Mutating a nanobody against a Flavobacteriaceae MORN repeat variant

The target, a MORN repeat variant from Flavobacteriaceae: MKTILILSVMMLGMITYAQEVKPKFDQLKDGTIEATYFHENGTIAQKGFFMNKKRHGEWTSFDKKGQKTAIAEFENGQKIGKWFIWNGDKLTEVDYRKNKIASVNTWIDNTAVASNKP

The starting nanobody, numbered sequentially: DVQLVESGGGLVHPGGSLRLSCAASGRTFSIDIIGWFRQAPGKDREFVAAITWLFGDTYYADSVQGRFTISRDNDKNSVYLQMNSLKPEDTAVYYCAATLLGEDYYDEGAYDYWGRGTQVTVSS

The two are predicted to dock like this:
């Protein structure tokens, strides 16, 4: 019985791993849908919220190592607020006002190197 | 603001494969969706495939579903269209396009930036 359960869990685990590649959606009390998308290796690729079938609130994307690649904000599917986009050593900070770019700042992440020297 | 350059077109036999590339430059962080469109001689330009820039959702026209695959390489700011099982009906100029607003990804009127196009010819 325990051996059958272990095999079933392993078989279910393989099935669950395939299902973990598929998005997960959880409805909250206010009608907001919490969404989680996965990379093929089962780690989180992005997560955020939908309201009325449109991206809403904070959205975060991740690489296959679990590090953030973007933090975004939406309201009724429109880009709003401050966005952070990482590409290699570069961080781009974008201020959106309803899909329009209000400002852009670009940073190069040398803080860890500078912090280690003194 | 955004510039797009297609490459990878050419002549191929029916049943063959081609890989199109679309290199994006400029303010690429502002892109919401990259799409591929095509126009055969004497026909209207039609939607082929699209991918969301940041979150990677993909969309395909029914005529190419299962044969074409769109993908993105973040390191190269490039989008690719892998075209398999090519048919003579796929003969067209293929255009890469980008929109800053991801509504109506199938509608060419929604796209703000366009490449020059690359010819794909599928012939015996």
């Amino acid at each position: 019985m325990k051996t059958i359960l272990i095999l079933s869990v392993m078989m279910l685990g393989m099935i669950t791993y395939a299902q973990e590649v598929k998005p997960k959606f959880d409805q909250l009390k206010d009608g907001t849908i919490e969404a989680t998308y996965f990379h093929e290796n089962g780690t989180i690729a992005q997560k955020g919220f939908f309201m009325n079938k449109k991206r809403h609130g904070e959205w975060t994307s991740f690489d296959k190592k679990g590090q953030k690649t973007a933090i975004a904000e939406f309201e009724n599917g429109q880009k709003i607020g401050k966005w952070f986009i990482w590409n290699g050593d570069k961080l781009t900070e974008v201020d959106y006002r309803k899909n329009k770019i209000a400002s852009v700042n670009t940073w190069i992440d040398n803080t860890a190197v500078a912090s280690n020297k003194p | 603001d955004v510039q797009l350059v297609e490459s990878g077109g050419g002549l191929v036999h029916p049943g063959g494969s081609l890989r199109l590339s679309c290199a994006a430059s400029g303010r690429t962080f502002s892109i919401d969706i990259i799409g591929w469109f095509r126009q055969a001689p004497g026909k209207d330009r039609e939607f082929v495939a699209a991918i969301t820039w940041l979150f990677g959702d993909t969309y395909y026209a029914d005529s190419v579903q299962g044969r074409f695959t769109i993908s993105r390489d973040n390191d190269k700011n490039s989008v690719y269209l892998q075209m398999n099982s090519l048919k003579p009906e796929d003969t067209a100029v293929y255009y890469c396009a980008a929109t800053l607003l991801g509504e109506d990804y199938y509608d060419e009127g929604a796209y703000d930036y366009w490449g020059r196009g690359t010819q794909v010819t599928v012939s015996s």

Every structure, gain, loss and neutral result below was computed rather than measured.

Step 1. L54I, in CDR2, gave a predicted improvement on the starting binder. Leucine had rested against target W83, whereas isoleucine packed on target I85. Branching closer to the backbone may suit this hydrophobic strand surface better. The mutant became the parent, the base for subsequent mutations.

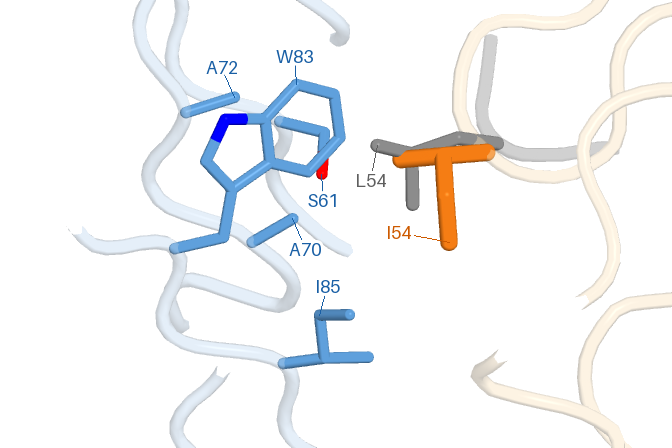
L54I near target W83 and I85, with the old side chain gray, the new one orange and target residues blue. The close-ups each come from a single predicted structure, whose polar contacts are dashed; the discussion ignores those that don't recur across predictions.

Step 2. The modeled complex suggested that I31K, in CDR1, tightened binding, and it was carried forward. Isoleucine had only grazed target K79, and lysine found no lasting partner. The pose shifted, however: binder F29 traded packing on target T92 and V104 for a backbone hydrogen bond to N87, and binder F55 gained one to target R55. Any benefit was probably indirect.

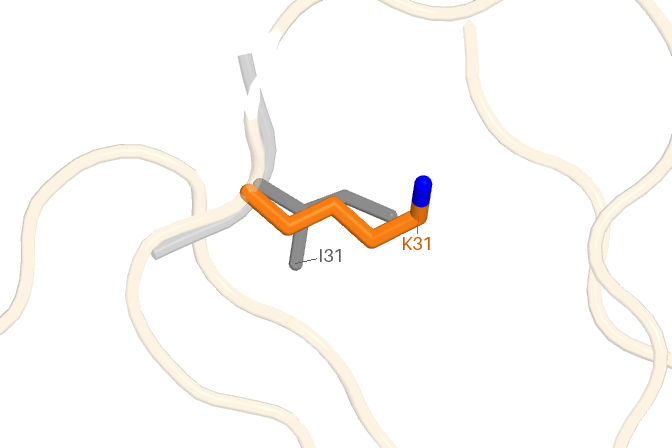
I31K, with the old binder laid onto the new pose and no target residue close enough to draw.

Step 3. I33D+Y105I was classed as enhancing predicted affinity and became the parent. Neither original residue had held the target, nor did I105, but D33 replaced binder D32 as the salt-bridge partner of target K79. The pose moved again, losing the two backbone bonds just gained while binder K31, W53 and I54 packed on target N87, I85 and W83, respectively. Neither mutation could be credited alone.

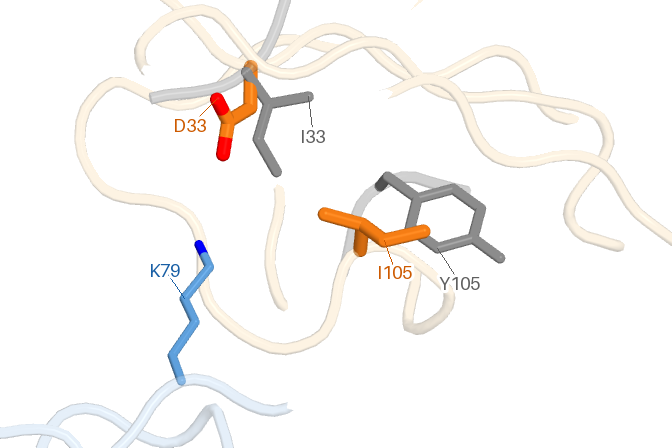
I33D+Y105I, shown with target K79.

Step 4. L101I, in CDR3, brought no real predicted change, so the parent stayed. Leucine had covered target T92, V94 and V104. Isoleucine kept V94, reached the target's own I101 and formed a backbone hydrogen bond to K117, apparently an even trade.

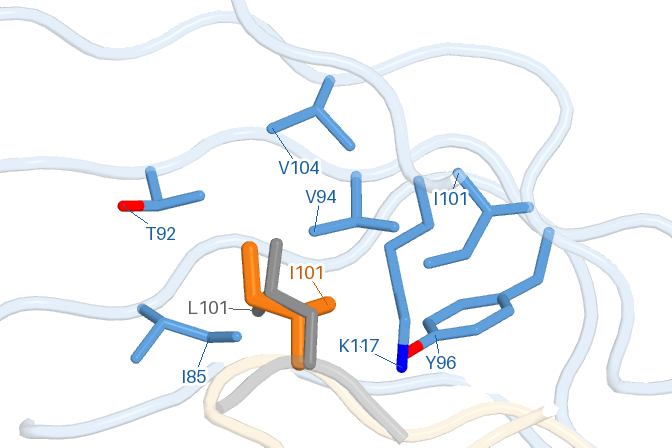
L101I among target T92, V94, I101, V104 and K117.

Step 5. Modeling suggested that S30L+E103G loosened binding, and it was dropped. Position 30 stayed off the interface. Binder E103 had packed on target K100 and I101 and hydrogen-bonded to the latter's backbone, while glycine merely brushed N99. Neighboring G102 also lost its backbone bonds to target K79 and Y96, which may have contributed.

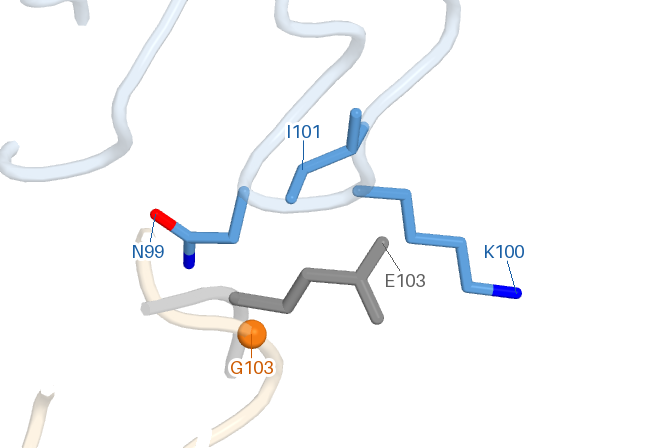
E103G beside target N99, K100 and I101.

Step 6. D33Y+F55V+D57L+E103K was classed as sharply reducing predicted affinity and yielded no reliable pose. It removed the acids paired with target K79 and R55, and put a positive charge near target K100. It also shrank binder F55, whose ring had lain against target Q46, R55, W59, S61, A72, F74 and W83. Any of these could have hurt.

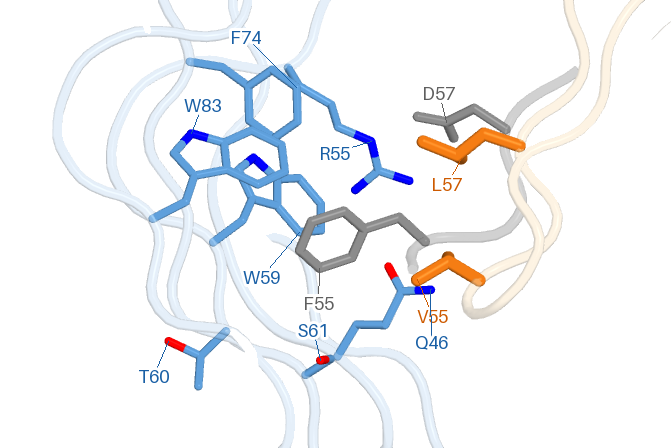
F55V+D57L laid onto the earlier pose, near target R55, W59, F74 and W83.

Step 7. I54L+L100I+L101A+D104T was a large predicted regression, and the complex could not be modeled with confidence. Binder L100 and D104 had made little or no contact, but I54 and L101 had both covered hydrophobic strand residues. Alanine was probably too short to replace L101, though its effect was not isolated.

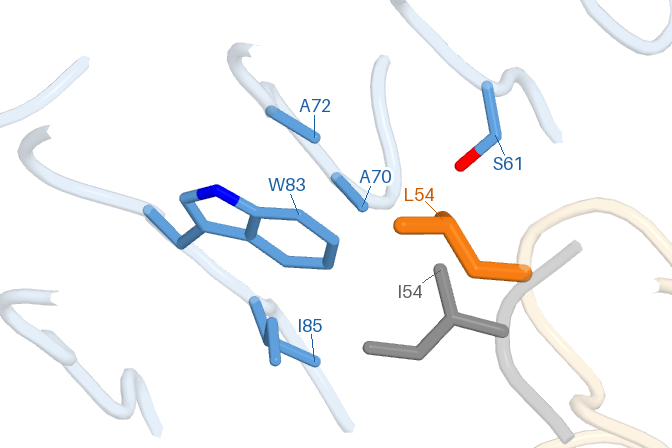
I54L near target A70, W83 and I85.

Step 8. The model suggested that K31I+E103D weakened binding, with a shift in pose. Binder K31, by now hydrogen-bonded to target N87, gave way to an isoleucine resting on I85. Aspartate kept the charge of E103 but only skimmed target N99, perhaps being too short to hold K100 and I101. The parent stayed.

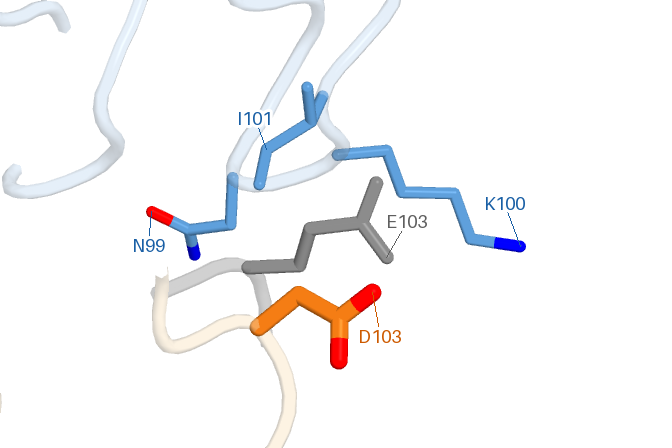
E103D beside target N99, K100 and I101.

Step 9. I54T+L100V+G102D+E103D fell in the class predicted to reduce affinity. Binder D102 and D103 formed salt bridges with target K79 and K117, while position 100 remained out of contact. The smaller, more polar T54 touched target A70 instead of W83 and I85. The new charge pairs may not have repaid that lost hydrophobic packing.

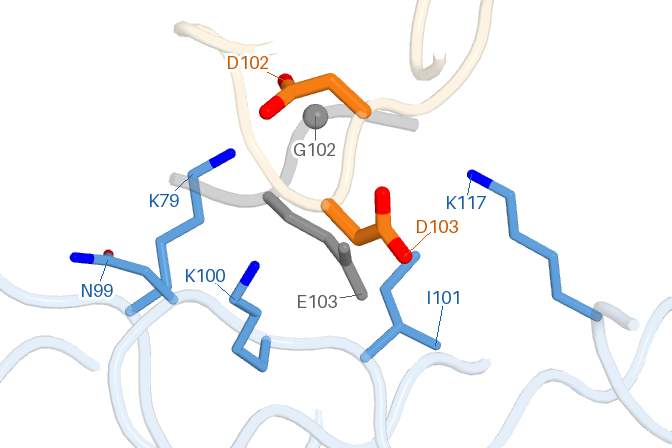
G102D+E103D near target K79, I101 and K117.

Step 10. D33Y+F55M was a major predicted setback, and the pose shifted. Tyrosine gave up the salt bridge to target K79, although binder D32 took it over. Methionine kept the backbone bond to target Q46 but packed only on R55, W59 and F74. A flexible chain seemed a poor substitute for a flat ring, though both mutations may have mattered.

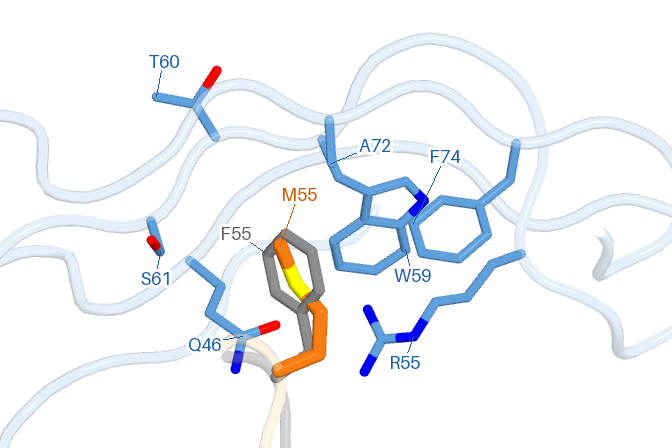
F55M against target Q46, R55, W59 and F74.

Step 11. Modeling indicated that L101N greatly loosened binding, leaving no dependable pose. Asparagine is close to leucine in size, but its polar amide probably suited the patch of target T92, V94 and V104 poorly. Together with step 4, this pointed to a need for hydrophobic bulk.

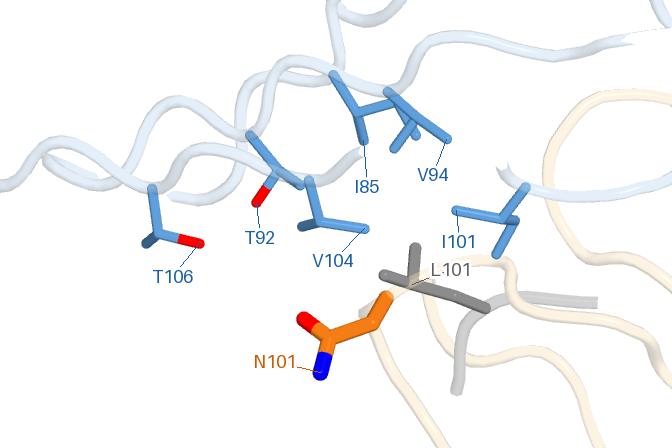
L101N near target T92, V94 and V104.

Step 12. I54L alone was classed as strongly reducing predicted affinity. Leucine still packed on target W83 and I85 and even added A70, so the contacts did not explain the loss. The preference for isoleucine nevertheless agreed with step 1.

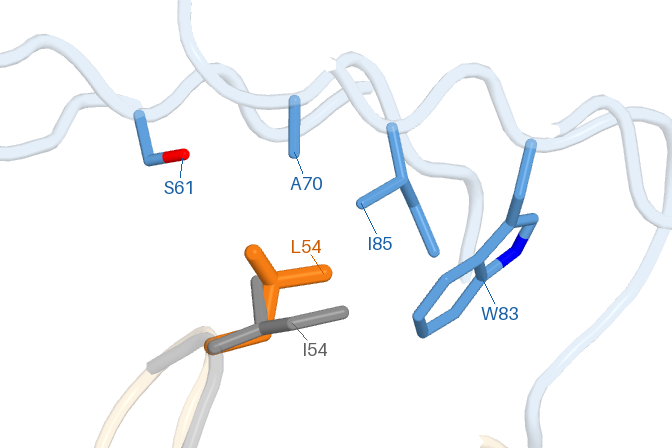
I54L among target A70, W83 and I85.

Step 13. F55Y fell far below the parent in the predictions, and no convincing pose emerged. Tyrosine adds only a hydroxyl, but the site around target Q46, W59 and S61 that had held phenylalanine may have lacked room or a hydrogen-bond partner for it.

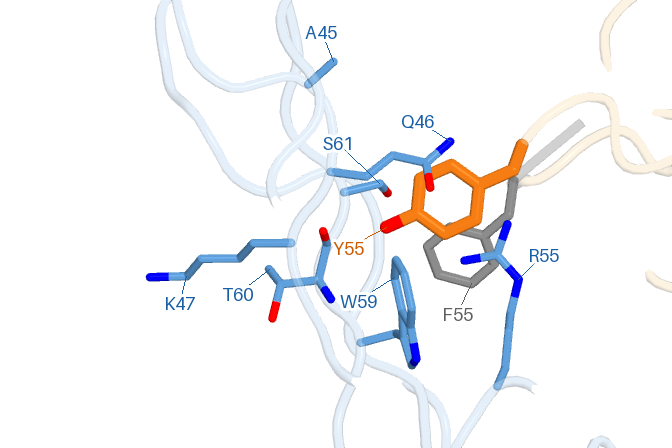
F55Y laid onto the earlier pose, near target Q46, R55, W59 and S61.

Step 14. The calculations suggested that E103Y weakened binding severely, with no trustworthy placement on the target. Glutamate had lain along target K100 and I101 and accepted a backbone hydrogen bond. A bulky, uncharged ring may have been unable to fit the same way.

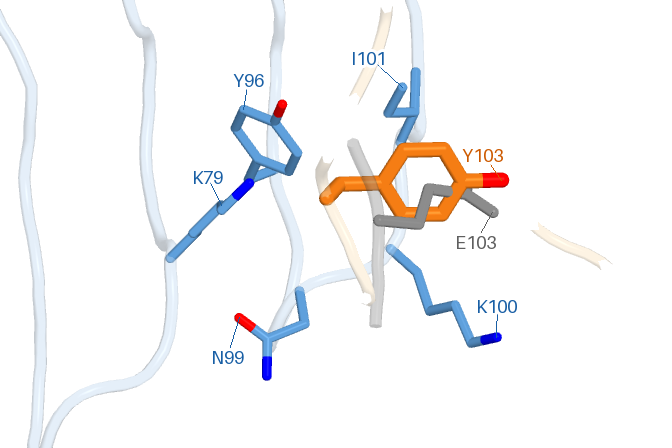
E103Y laid onto the earlier pose, near target N99, K100 and I101.

Step 15. D32S+L101I+E103G+D112L was classed as enhancing predicted affinity and became the parent. Positions 32 and 112 had no stable contacts before or after. Binder I101 left target T92 and V104, packing on V94 and I101, and G103 exchanged glutamate's contacts for a backbone bond to target K79. Since L101I had been neutral alone and E103G had fared worse alongside S30L, the gain may have depended on the combination.

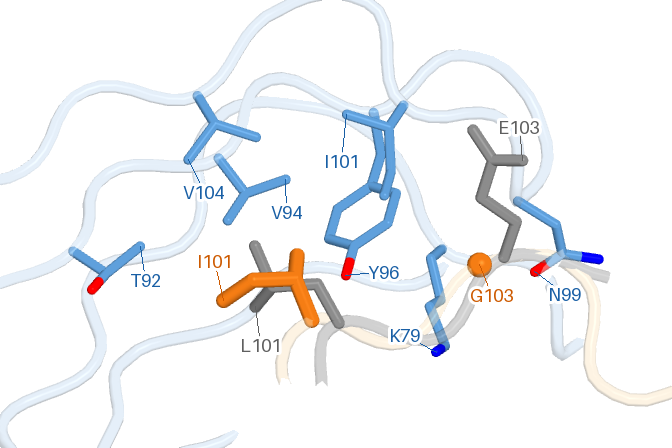
L101I+E103G near target K79, V94, Y96 and I101.

Step 16. I101L+G103L was a steep predicted regression from the new parent. Binder L101 made a backbone bond to target Y96 but lost the packing on V94 and I101. Binder L103 leaned on target I101 instead of bonding to K79, and binder D104 lost its backbone bond to target N99. Added bulk may have displaced the loop.

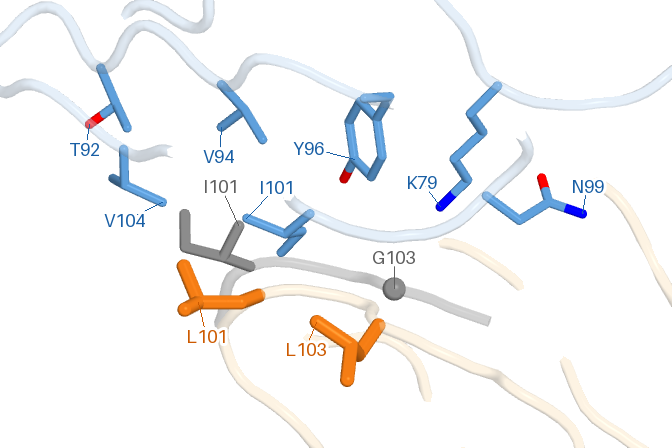
I101L+G103L near target K79, V94, N99 and I101.

Step 17. The modeled complex suggested that T28R+F55W+I101L+G103Q loosened binding greatly, and it was dropped. Position 28 stayed out of contact, while tryptophan kept phenylalanine's partners and added target T60 and A70. However, binder I54 left target W83, L101 and Q103 repeated the contact changes of step 16, and G102 lost its bond to target Y96. Tryptophan's own effect remained unresolved.

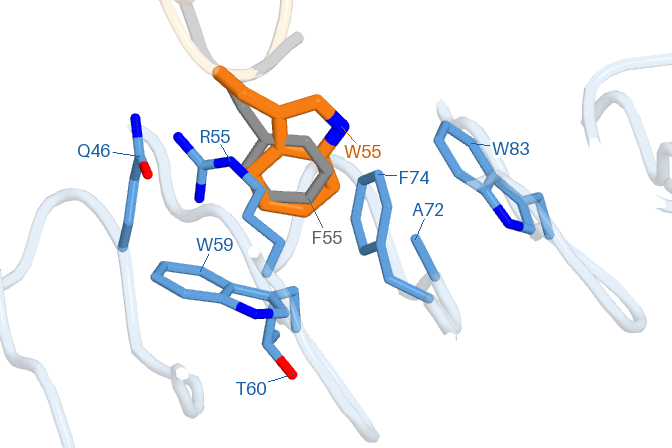
F55W against target R55, W59, F74 and W83.

The best design came from step 15. It carried I31K+D32S+I33D+L54I+L101I+E103G+Y105I+D112L and was predicted to be far better than the start, with a confidently modeled interface.

Final sequence: DVQLVESGGGLVHPGGSLRLSCAASGRTFSKSDIGWFRQAPGKDREFVAAITWIFGDTYYADSVQGRFTISRDNDKNSVYLQMNSLKPEDTAVYYCAATLIGGDIYDEGAYLYWGRGTQVTVSS

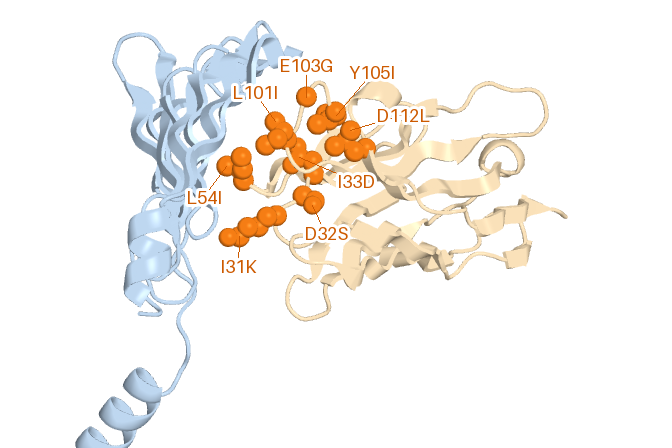
The final complex, with the target pale blue, the binder pale orange and mutated side chains as orange spheres.

Overall, the predictions favored hydrophobic side chains of particular shapes on the target's strands. In CDR2, that meant phenylalanine at 55 against target W59, F74 and their neighbors, isoleucine at 54 on W83 and I85, and W53 also on I85. At the edges, binder D57 paired with target R55, and binder K31 hydrogen-bonded to target N87.

In CDR3, they favored a branched hydrophobic residue at 101 over target V94, followed by a stretch whose backbone bonded to target K79, Y96 and N99. Position 103 worked as glutamate or, in the final combination, glycine. The predictions argued against leucine at 54, tyrosine at 55, a polar residue at 101 and an aromatic ring at 103, and extra contacts or salt bridges did not by themselves signal a better design.